Our target is MntR, a manganese-responsive transcriptional regulator from Bacillota. The site we are looking at is a patch of helical surface where hydrophobic side chains mix with polar and charged ones.

Here is the target's sequence: MTINESVENYLETILILSQKSPIVRSIDIATELNFKKSSVSVAMKNLREKEYITMTNEGYIHLTEAGQKIANMVYEKHTFLSGWLENLGVNDKTAAEDACRIEHVISNESFEAIKKYVNKNTRNINL

And here is the nanobody we start from: QVQLVESGGGLVQPGGSLRLSCAASGFTLRTYLMGWFRQDPGKEREFVAALLAHYDVGAYADSVKGRFTISRDNAKNTLYLQMNNPKPEDTAVYYCARKAGYGISYSPEDYGYWGQGTQVTVSS

A model of the two together, with the target as the first chain:
């Protein structure tokens, strides 16, 4: 897992958890990803230094504007690619795994081009 | 063709329960952000709950949090809204909707496909 992939995975996870609870803490992330608390703690420090998150004195994690932008893009890539692969006949587990592999390495230019092509040429995938 | 059909509305007593269903056809429900919205006559549609694409994560309006639960049955391609402990304020027409495009939004204007609605009335 590359450093960029790790950053993107954490930011997407924070985004997802924030949809169900206004409070997101390192333990919530560790539980969701099944990672060690120490690994998550190091990752949060790095994200804070990159200014992708803030943390309150209580340890509550919030995405910054920059972090939100990255998280939203990764979420969109994941959901589009997973759904597209499933519509092509790939089983849901394989589609999710392959979407995760693709979403971190594909350029935004290429992703937008694929999305545009797929939306233009399908009967059952609608924007 | 995309179609959403709500059912399960009706009269319910305060403190009771009711389950709304939304049968989806023409697409795989799990791969889209799906929502429940509600509307009183003369007012704009109001967000109730949403279930994220591919994730088992539900988001809820503050007014229903802890009382309503959104879920889906992938085998039946059906979305549900379990309404526990309803209040007279929950009286409305309830709509199932699918988000247009990708991303997370709870604003009705970002949803592109809607069901016909089902009336829920909570007796006073």
């Amino acid at each position: 897992m590359t450093i960029n992939e790790s950053v993107e995975n954490y930011l997407e996870t924070i985004l997802i958890l924030s949809q169900k609870s206004p409070i997101v803490r390192s333990i919530d992330i560790a539980t969701e990803l099944n990672f060690k608390k120490s690994s998550v703690s190091v990752a949060m420090k790095n994200l804070r230094e990159k200014e992708y998150i803030t943390m309150t004195n209580e340890g509550y994690i919030h995405l910054t504007e920059a972090g939100q932008k990255i998280a939203n893009m990764v979420y969109e890539k994941h959901t589009f690619l997973s759904g597209w692969l499933e519509n092509l006949g790939v089983n849901d587990k394989t589609a999710a795994e392959d979407a995760c592999r693709i979403e971190h390495v594909i350029s935004n230019e290429s992703f937008e081009a694929i999305k545009k092509y797929v939306n233009k040429n399908t009967r059952n995938i609608n924007l | 063709q995309v179609q959403l059909v709500e059912s399960g509305g009706g009269l319910v007593q305060p403190g009771g329960s009711l389950r709304l269903s939304c049968a989806a056809s023409g697409f795989t429900l799990r791969t889209y952000l799906m929502g429940w919205f509600r509307q009183d006559p003369g007012k704009e549609r109001e967000f109730v709950a949403a279930l994220l694409a591919h994730y088992d994560v539900g988001a809820y309006a503050d007014s229903v949090k802890g009382r309503f639960t959104i879920s889906r049955d992938n085998a039946k391609n059906t979305l549900y809204l379990q309404m526990n402990n309803p209040k007279p304020e929950d009286t409305a027409v309830y709509y199932c909707a699918r988000k247009a495009g990708y991303g997370i939004s709870y604003s009705p204007e970002d949803y592109g496909y809607w069901g016909q609605g089902t009336q829920v009335t909570v007796s006073s």

Residues are numbered sequentially along each chain, not by an antibody scheme. Every structure and binding effect you will see is computed, and none is measured.

In the starting model, the nanobody's CDR1 loop lies by the target's Gly83, Glu86 and Asp92. CDR2 stretches from Glu12, Ile16 and Lys20 across to Thr79 and Ser82, while CDR3 reaches Leu15, Gln19, Tyr75, Phe80 and Lys115. All mutations are in the nanobody, and each candidate is made from the best design so far and compared with it.

## Candidate 1: positions 33 and 107

We begin with Leu33→Gln in CDR1 and Ser107→Lys in CDR3, and predicted binding is improved. Neither position has a steady contact with the target, before or after, and the binder's Leu52 even loses its contact with the target's Ile16. So the contacts don't explain the gain, and we can't say which mutation supplies it. We carry both forward.

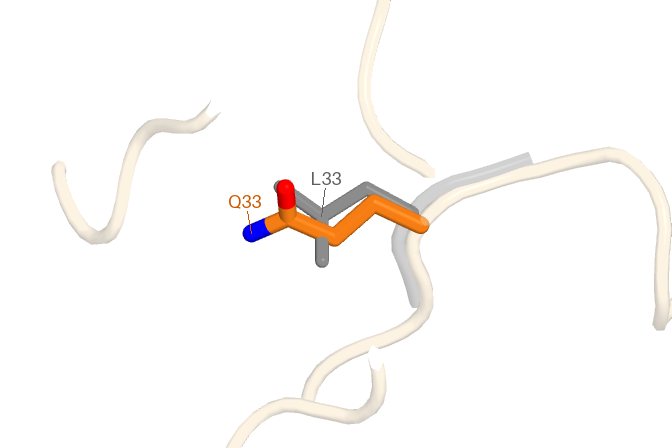
Leu33→Gln, with the old side chain gray and the new one orange; target residues are blue in these close-ups, but none is near enough to appear here. Each close-up shows one of several predicted models, with close polar atoms joined by dashes; some don't hold up in repeat predictions, and the text doesn't count them.

## Candidate 2: positions 54 and 57

Next come His54→Gly and Val57→Ile, both in CDR2. This candidate is expected to be a weaker binder. His54 hydrogen-bonds to the backbone of the target's Thr79 and rests against Thr79 and Ser82, whereas glycine, with no side chain, keeps none of that. Isoleucine meets the target's Ile16 and Lys20 just as valine does. Losing the histidine is the likelier cause, though the pair doesn't isolate it. We keep neither.

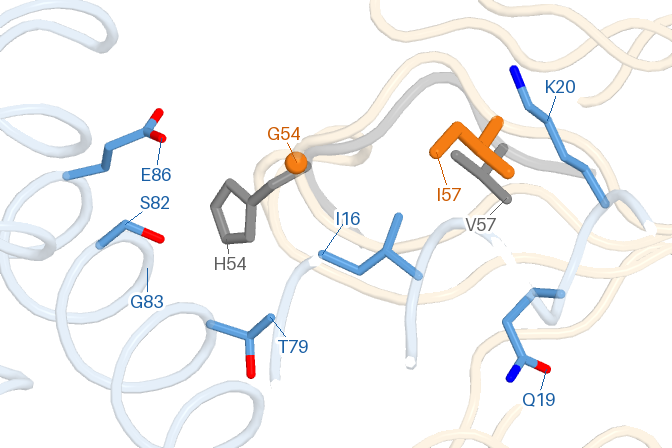
His54→Gly and Val57→Ile, with the target's Ile16, Gln19, Lys20, Thr79, Ser82, Gly83 and Glu86.

## Candidate 3: positions 57 and 98

With Val57→Asp in CDR2 and Arg98→Leu in CDR3, computed binding goes down sharply. The aspartate forms a salt bridge with the target's Lys20 but gives up valine's contact with Ile16, and the binder's Tyr55 loses touch with the target's His78. Meanwhile Leu98 settles against the target's Ile125, which arginine only grazed, and the binder's Phe27 and Tyr32 join it there.

Why might new contacts not pay? An exposed salt bridge may be poor compensation for hydrophobic packing, or the arginine may have been supporting its loop. Either mutation could be responsible, and both are dropped.

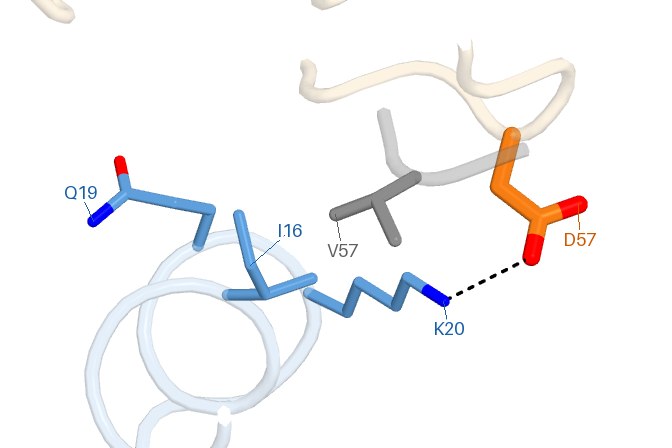
Val57→Asp, with the target's Ile16, Gln19 and Lys20.

## Candidate 4: position 102

Tyr102→Asp, in CDR3, is predicted to be strongly deleterious. The tyrosine lies against the target's Glu76, Phe80 and Lys115, with a backbone hydrogen bond to Thr79. With aspartate, the nanobody can't be placed on the target with any confidence. Presumably a short, charged side chain is a poor substitute for a broad ring next to a phenylalanine. Tyr102 stays.

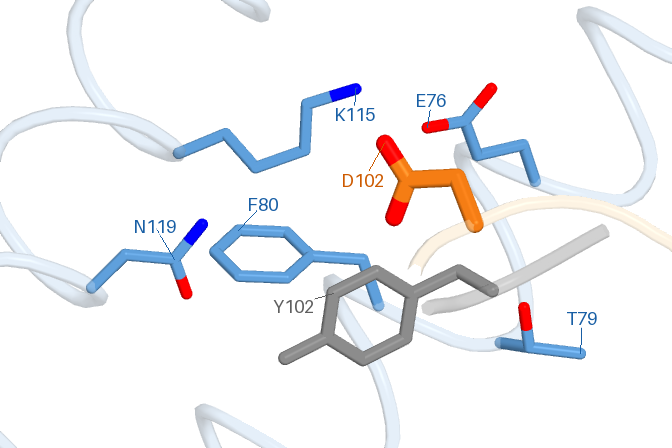
Tyr102→Asp laid onto the earlier design's pose, with the target's Glu76, Thr79, Phe80, Lys115 and Asn119.

## Candidate 5: position 106

Further along CDR3 we try Tyr106→Leu, and predicted binding is greatly reduced. Tyr106 makes a hydrogen bond to the target's Gln19, something a leucine side chain cannot do, and the mutant yields no reliable model of the complex. The bond may matter, and so may the way the ring fits within the loop. We hold on to the tyrosine.

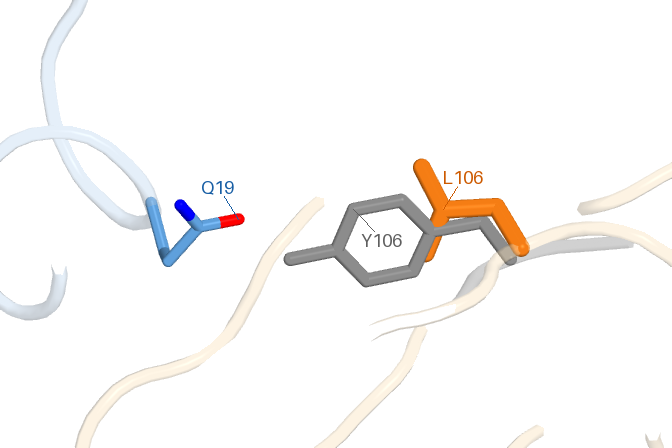
Tyr106→Leu laid onto the earlier design's pose, with the target's Gln19.

## Candidate 6: position 99

Now Lys99→Leu, near the start of CDR3: computed binding goes up. Neither side chain has a steady hold on the target. What changes is around the target's Thr79, which now packs with the binder's Tyr102 and no longer with Ala53. Perhaps leucine helps seat the loop, although that is only an inference. This becomes the best design so far, carrying Gln33, Leu99 and Lys107.

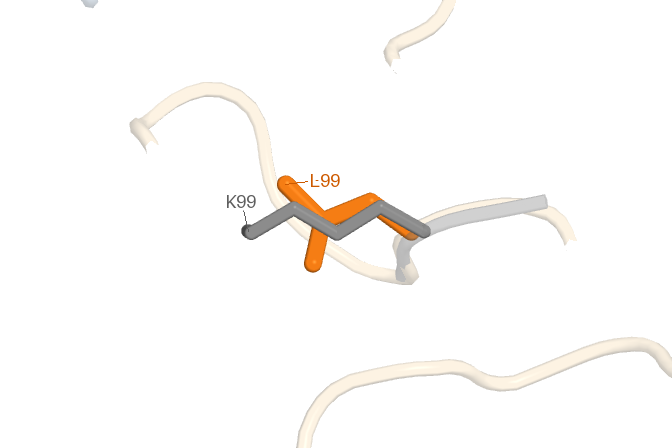
Lys99→Leu, with no target residue close enough to be drawn.

## Candidate 7: position 52

Leu52→Ile, in CDR2, gives what is expected to be a much weaker binder. Leucine touches the target's Gln19; isoleucine keeps that contact and adds Tyr75, so the contacts don't account for the drop. The two are isomers, but isoleucine branches closer to the backbone, and that shape may sit badly here. Leucine remains.

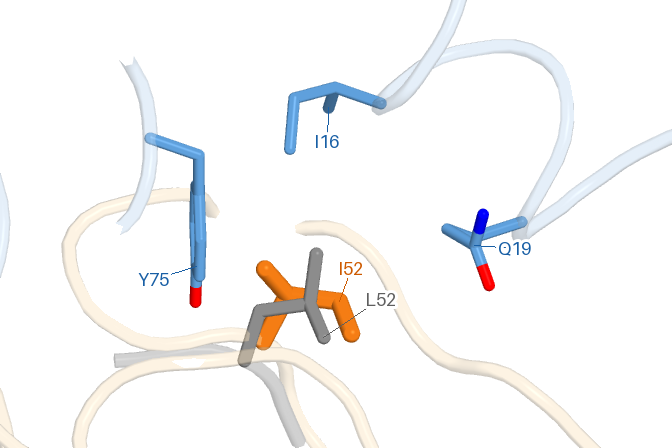
Leu52→Ile, with the target's Ile16, Gln19 and Tyr75.

## Candidate 8: position 106

For Tyr106→Pro, predicted binding is reduced. Proline has no steady contact with the target, so the hydrogen bond to Gln19 is gone. Elsewhere, the binder's Arg30, Leu52 and Ala59 pick up contacts with the target's Asp92, Ile16 and Gln19, respectively. These may soften the loss, which is smaller than with leucine, though the background differs too. Both results suggest that the tyrosine's bond is useful, and we keep Tyr106.

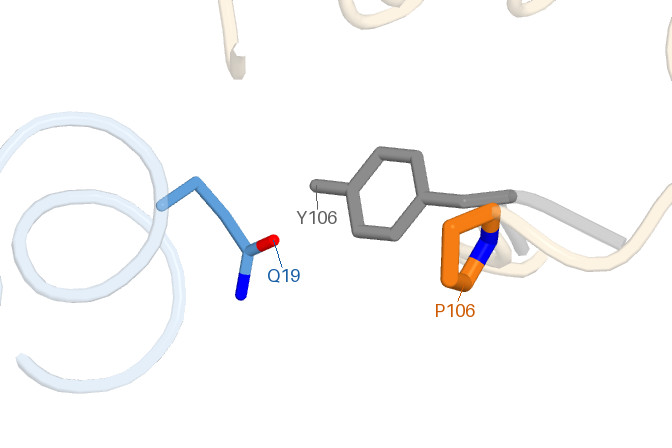
Tyr106→Pro, with the target's Gln19.

## Candidate 9: position 102

Tyr102→Trp is predicted to be roughly neutral. In the best design so far, Tyr102 contacts the target's Thr79, Phe80 and Lys115 and hydrogen-bonds to Asn119. Tryptophan keeps Phe80 and Lys115, adds Glu76, and engages Thr79 through a backbone hydrogen bond, while the bond to Asn119 is lost. It seems that either large aromatic ring can cover this surface. With nothing clearly gained, we stay with tyrosine.

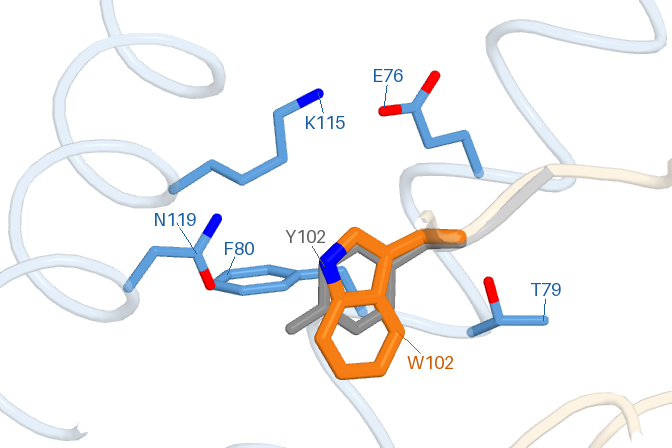
Tyr102→Trp, with the target's Glu76, Thr79, Phe80, Lys115 and Asn119.

## Candidate 10: position 108

With Pro108→Glu in CDR3, predicted binding is essentially unchanged. Neither residue makes a steady contact with the target, which may be why swapping a rigid ring for a flexible, charged side chain matters so little. The mutation is not carried forward.

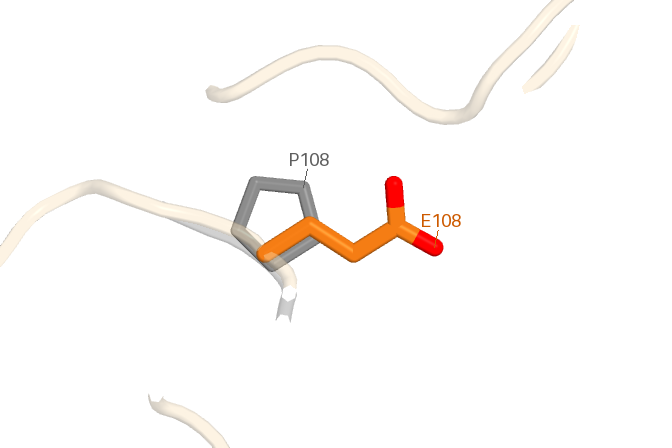
Pro108→Glu, with no target residue near enough to be drawn.

## Candidate 11: positions 53 and 57

Back in CDR2, we pair Ala53→Asn with Val57→Gln, and computed binding goes down steeply. Ala53 only brushes the target's Tyr75 and Thr79, and Val57 leans on Lys20. With larger, polar residues at both positions, no trustworthy binding pose emerges. Asparagine may crowd the helix, or glutamine may suit its spot less well than valine; we can't separate the two. Both are set aside.

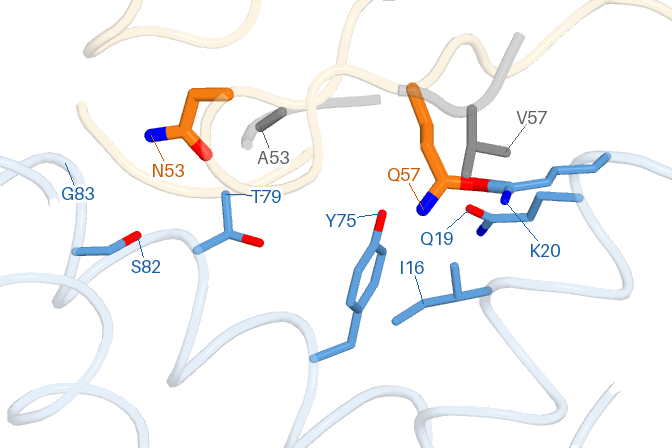
Ala53→Asn and Val57→Gln, with the target's Ile16, Gln19, Lys20, Tyr75, Thr79, Ser82 and Gly83.

## Candidate 12: position 102

Here is Tyr102→Asp again, this time with Leu99 in place. It is expected to be a weaker binder, by a smaller margin than before, and now we have a pose to inspect. Aspartate forms a salt bridge with the target's Lys115, but it also presses against Glu76, bringing negative charges together. Tyrosine's contacts with Thr79, Phe80 and Asn119 disappear. Repulsion and lost packing probably outweigh the salt bridge, so tyrosine stays.

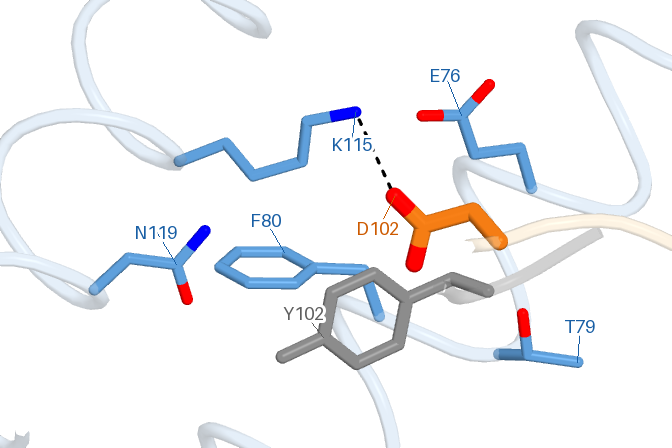
Tyr102→Asp, with the target's Glu76, Thr79, Phe80, Lys115 and Asn119.

## Candidate 13: positions 33 and 99

Gln33→Leu restores the starting residue in CDR1, and Leu99→Asn accompanies it in CDR3. Together they are predicted to be highly deleterious. Neither position holds the target steadily in either form, yet the nanobody shifts. Its Thr31 leaves the target's Gly83, and its His54 loses both the hydrogen bond to Thr79 and the contact with Ser82. This suggests that one or both positions help arrange the loops that do make contact. We retain Gln33 and Leu99.

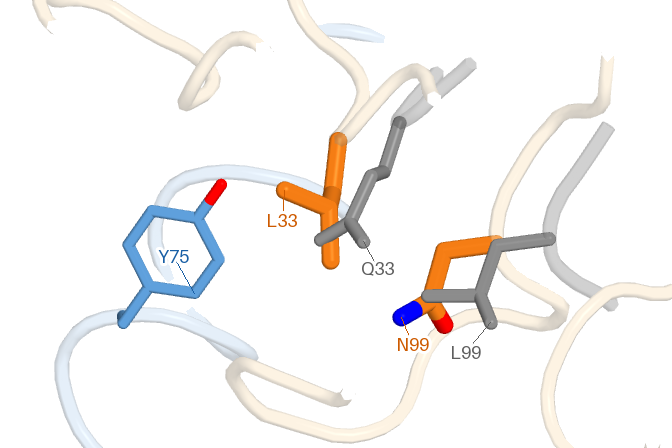
Gln33→Leu and Leu99→Asn, with the target's Tyr75.

## Candidate 14: position 54

When we make His54→Tyr in CDR2, computed binding goes down. Tyrosine still rests against the target's Thr79 and Ser82, but its hydrogen bond goes to the backbone of Gly83 instead of Thr79. Other binder residues adjust: Ala53 meets Thr79, Val57 meets Gln19, and Tyr102 trades its packing with Thr79 for a backbone hydrogen bond. Taken with the glycine candidate, this hints that histidine's size and its bond to Thr79 suit the site. His54 is kept.

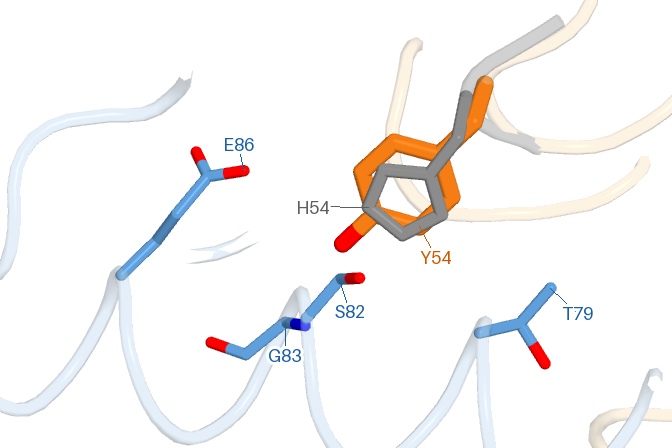
His54→Tyr, with the target's Thr79, Ser82, Gly83 and Glu86.

## Candidate 15: positions 103 and 104

Gly103→Trp and Ile104→Ala are neighbors in CDR3, and with both, predicted binding is severely reduced. Gly103 just skims the target's Tyr75, while Ile104 nestles among Leu15, Gln19 and Tyr75. The double mutant has no dependable pose. Alanine removes much of a hydrophobic side chain, and tryptophan adds bulk where the loop may need glycine's flexibility. Either could do the damage, and we take neither.

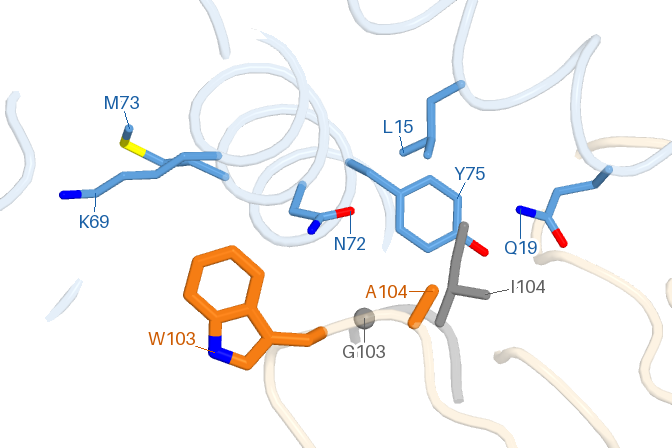
Gly103→Trp and Ile104→Ala, with the target's Leu15, Gln19, Lys69, Asn72, Met73 and Tyr75.

## Candidate 16: positions 102 and 106

Combining Tyr102→Met with Tyr106→Asp in CDR3, we get a candidate expected to be a far weaker binder. Gone are the ring that covers the target's Thr79, Phe80 and Lys115 and bonds to Asn119, and the ring that bonds to Gln19. The complex can no longer be modelled convincingly. That fits what we have seen at both positions, without telling us each one's share. Both tyrosines stay.

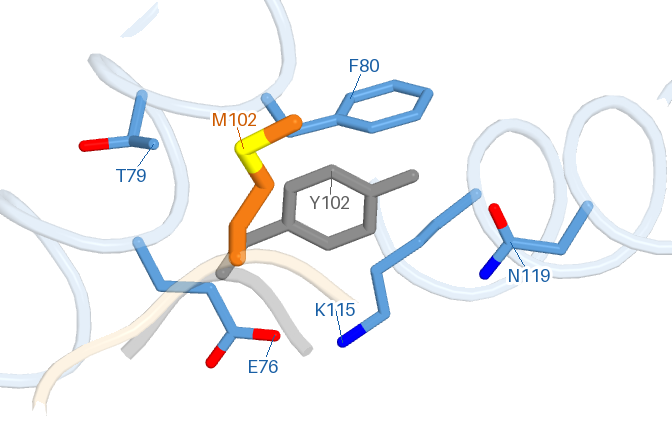
Tyr102→Met laid onto the earlier design's pose, with the target's Glu76, Thr79, Phe80, Lys115 and Asn119.

## What the target wants

The best design overall is candidate 6, with Leu33→Gln, Lys99→Leu and Ser107→Lys. It is expected to be a much stronger binder than the start, and its interface is modelled with confidence.

Here is its sequence: QVQLVESGGGLVQPGGSLRLSCAASGFTLRTYQMGWFRQDPGKEREFVAALLAHYDVGAYADSVKGRFTISRDNAKNTLYLQMNNPKPEDTAVYYCARLAGYGISYKPEDYGYWGQGTQVTVSS

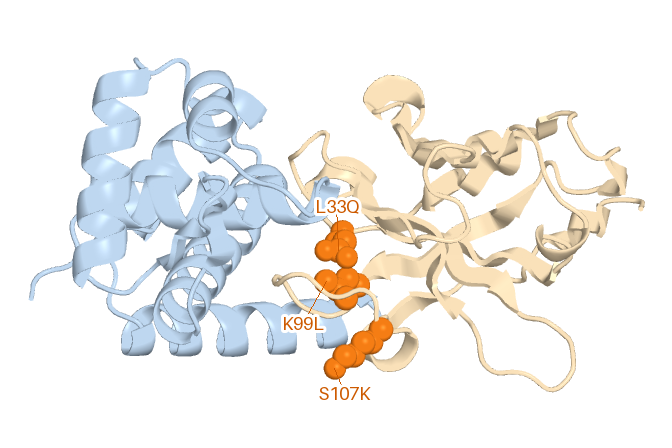
The whole final complex, with the target pale blue, the binder pale orange and the side chains that differ from the start as orange spheres.

Notice that none of the retained mutations makes a steady contact with the target. The predictions favor keeping the contact residues and tuning the positions around them, with leucine over lysine at 99 and the pair of Gln33 and Lys107.

In CDR3, they favor a large aromatic at 102, tyrosine or tryptophan, against the target's Phe80 and Lys115, and tyrosine at 106 to bond with Gln19. In CDR2, they favor leucine at 52 beside Gln19, and histidine at 54 bonded to the backbone of Thr79. The binder's small Ala53 and Gly103 and hydrophobic Val57 and Ile104 also look worth keeping, though they were changed only in pairs. Its Arg30, Thr31 and Tyr55 complete the interface, with a salt bridge to Glu86, packing against Gly83 and a hydrogen bond to Glu12, respectively, but were never varied.

Finally, the predictions argue against aspartate at 102 beside the target's Glu76, isoleucine at 52, tyrosine at 54, and leucine or proline at 106. They also warn against trading a well-fitted side chain for a salt bridge: both candidates that gained one, to the target's Lys20 or Lys115, are predicted to bind more weakly.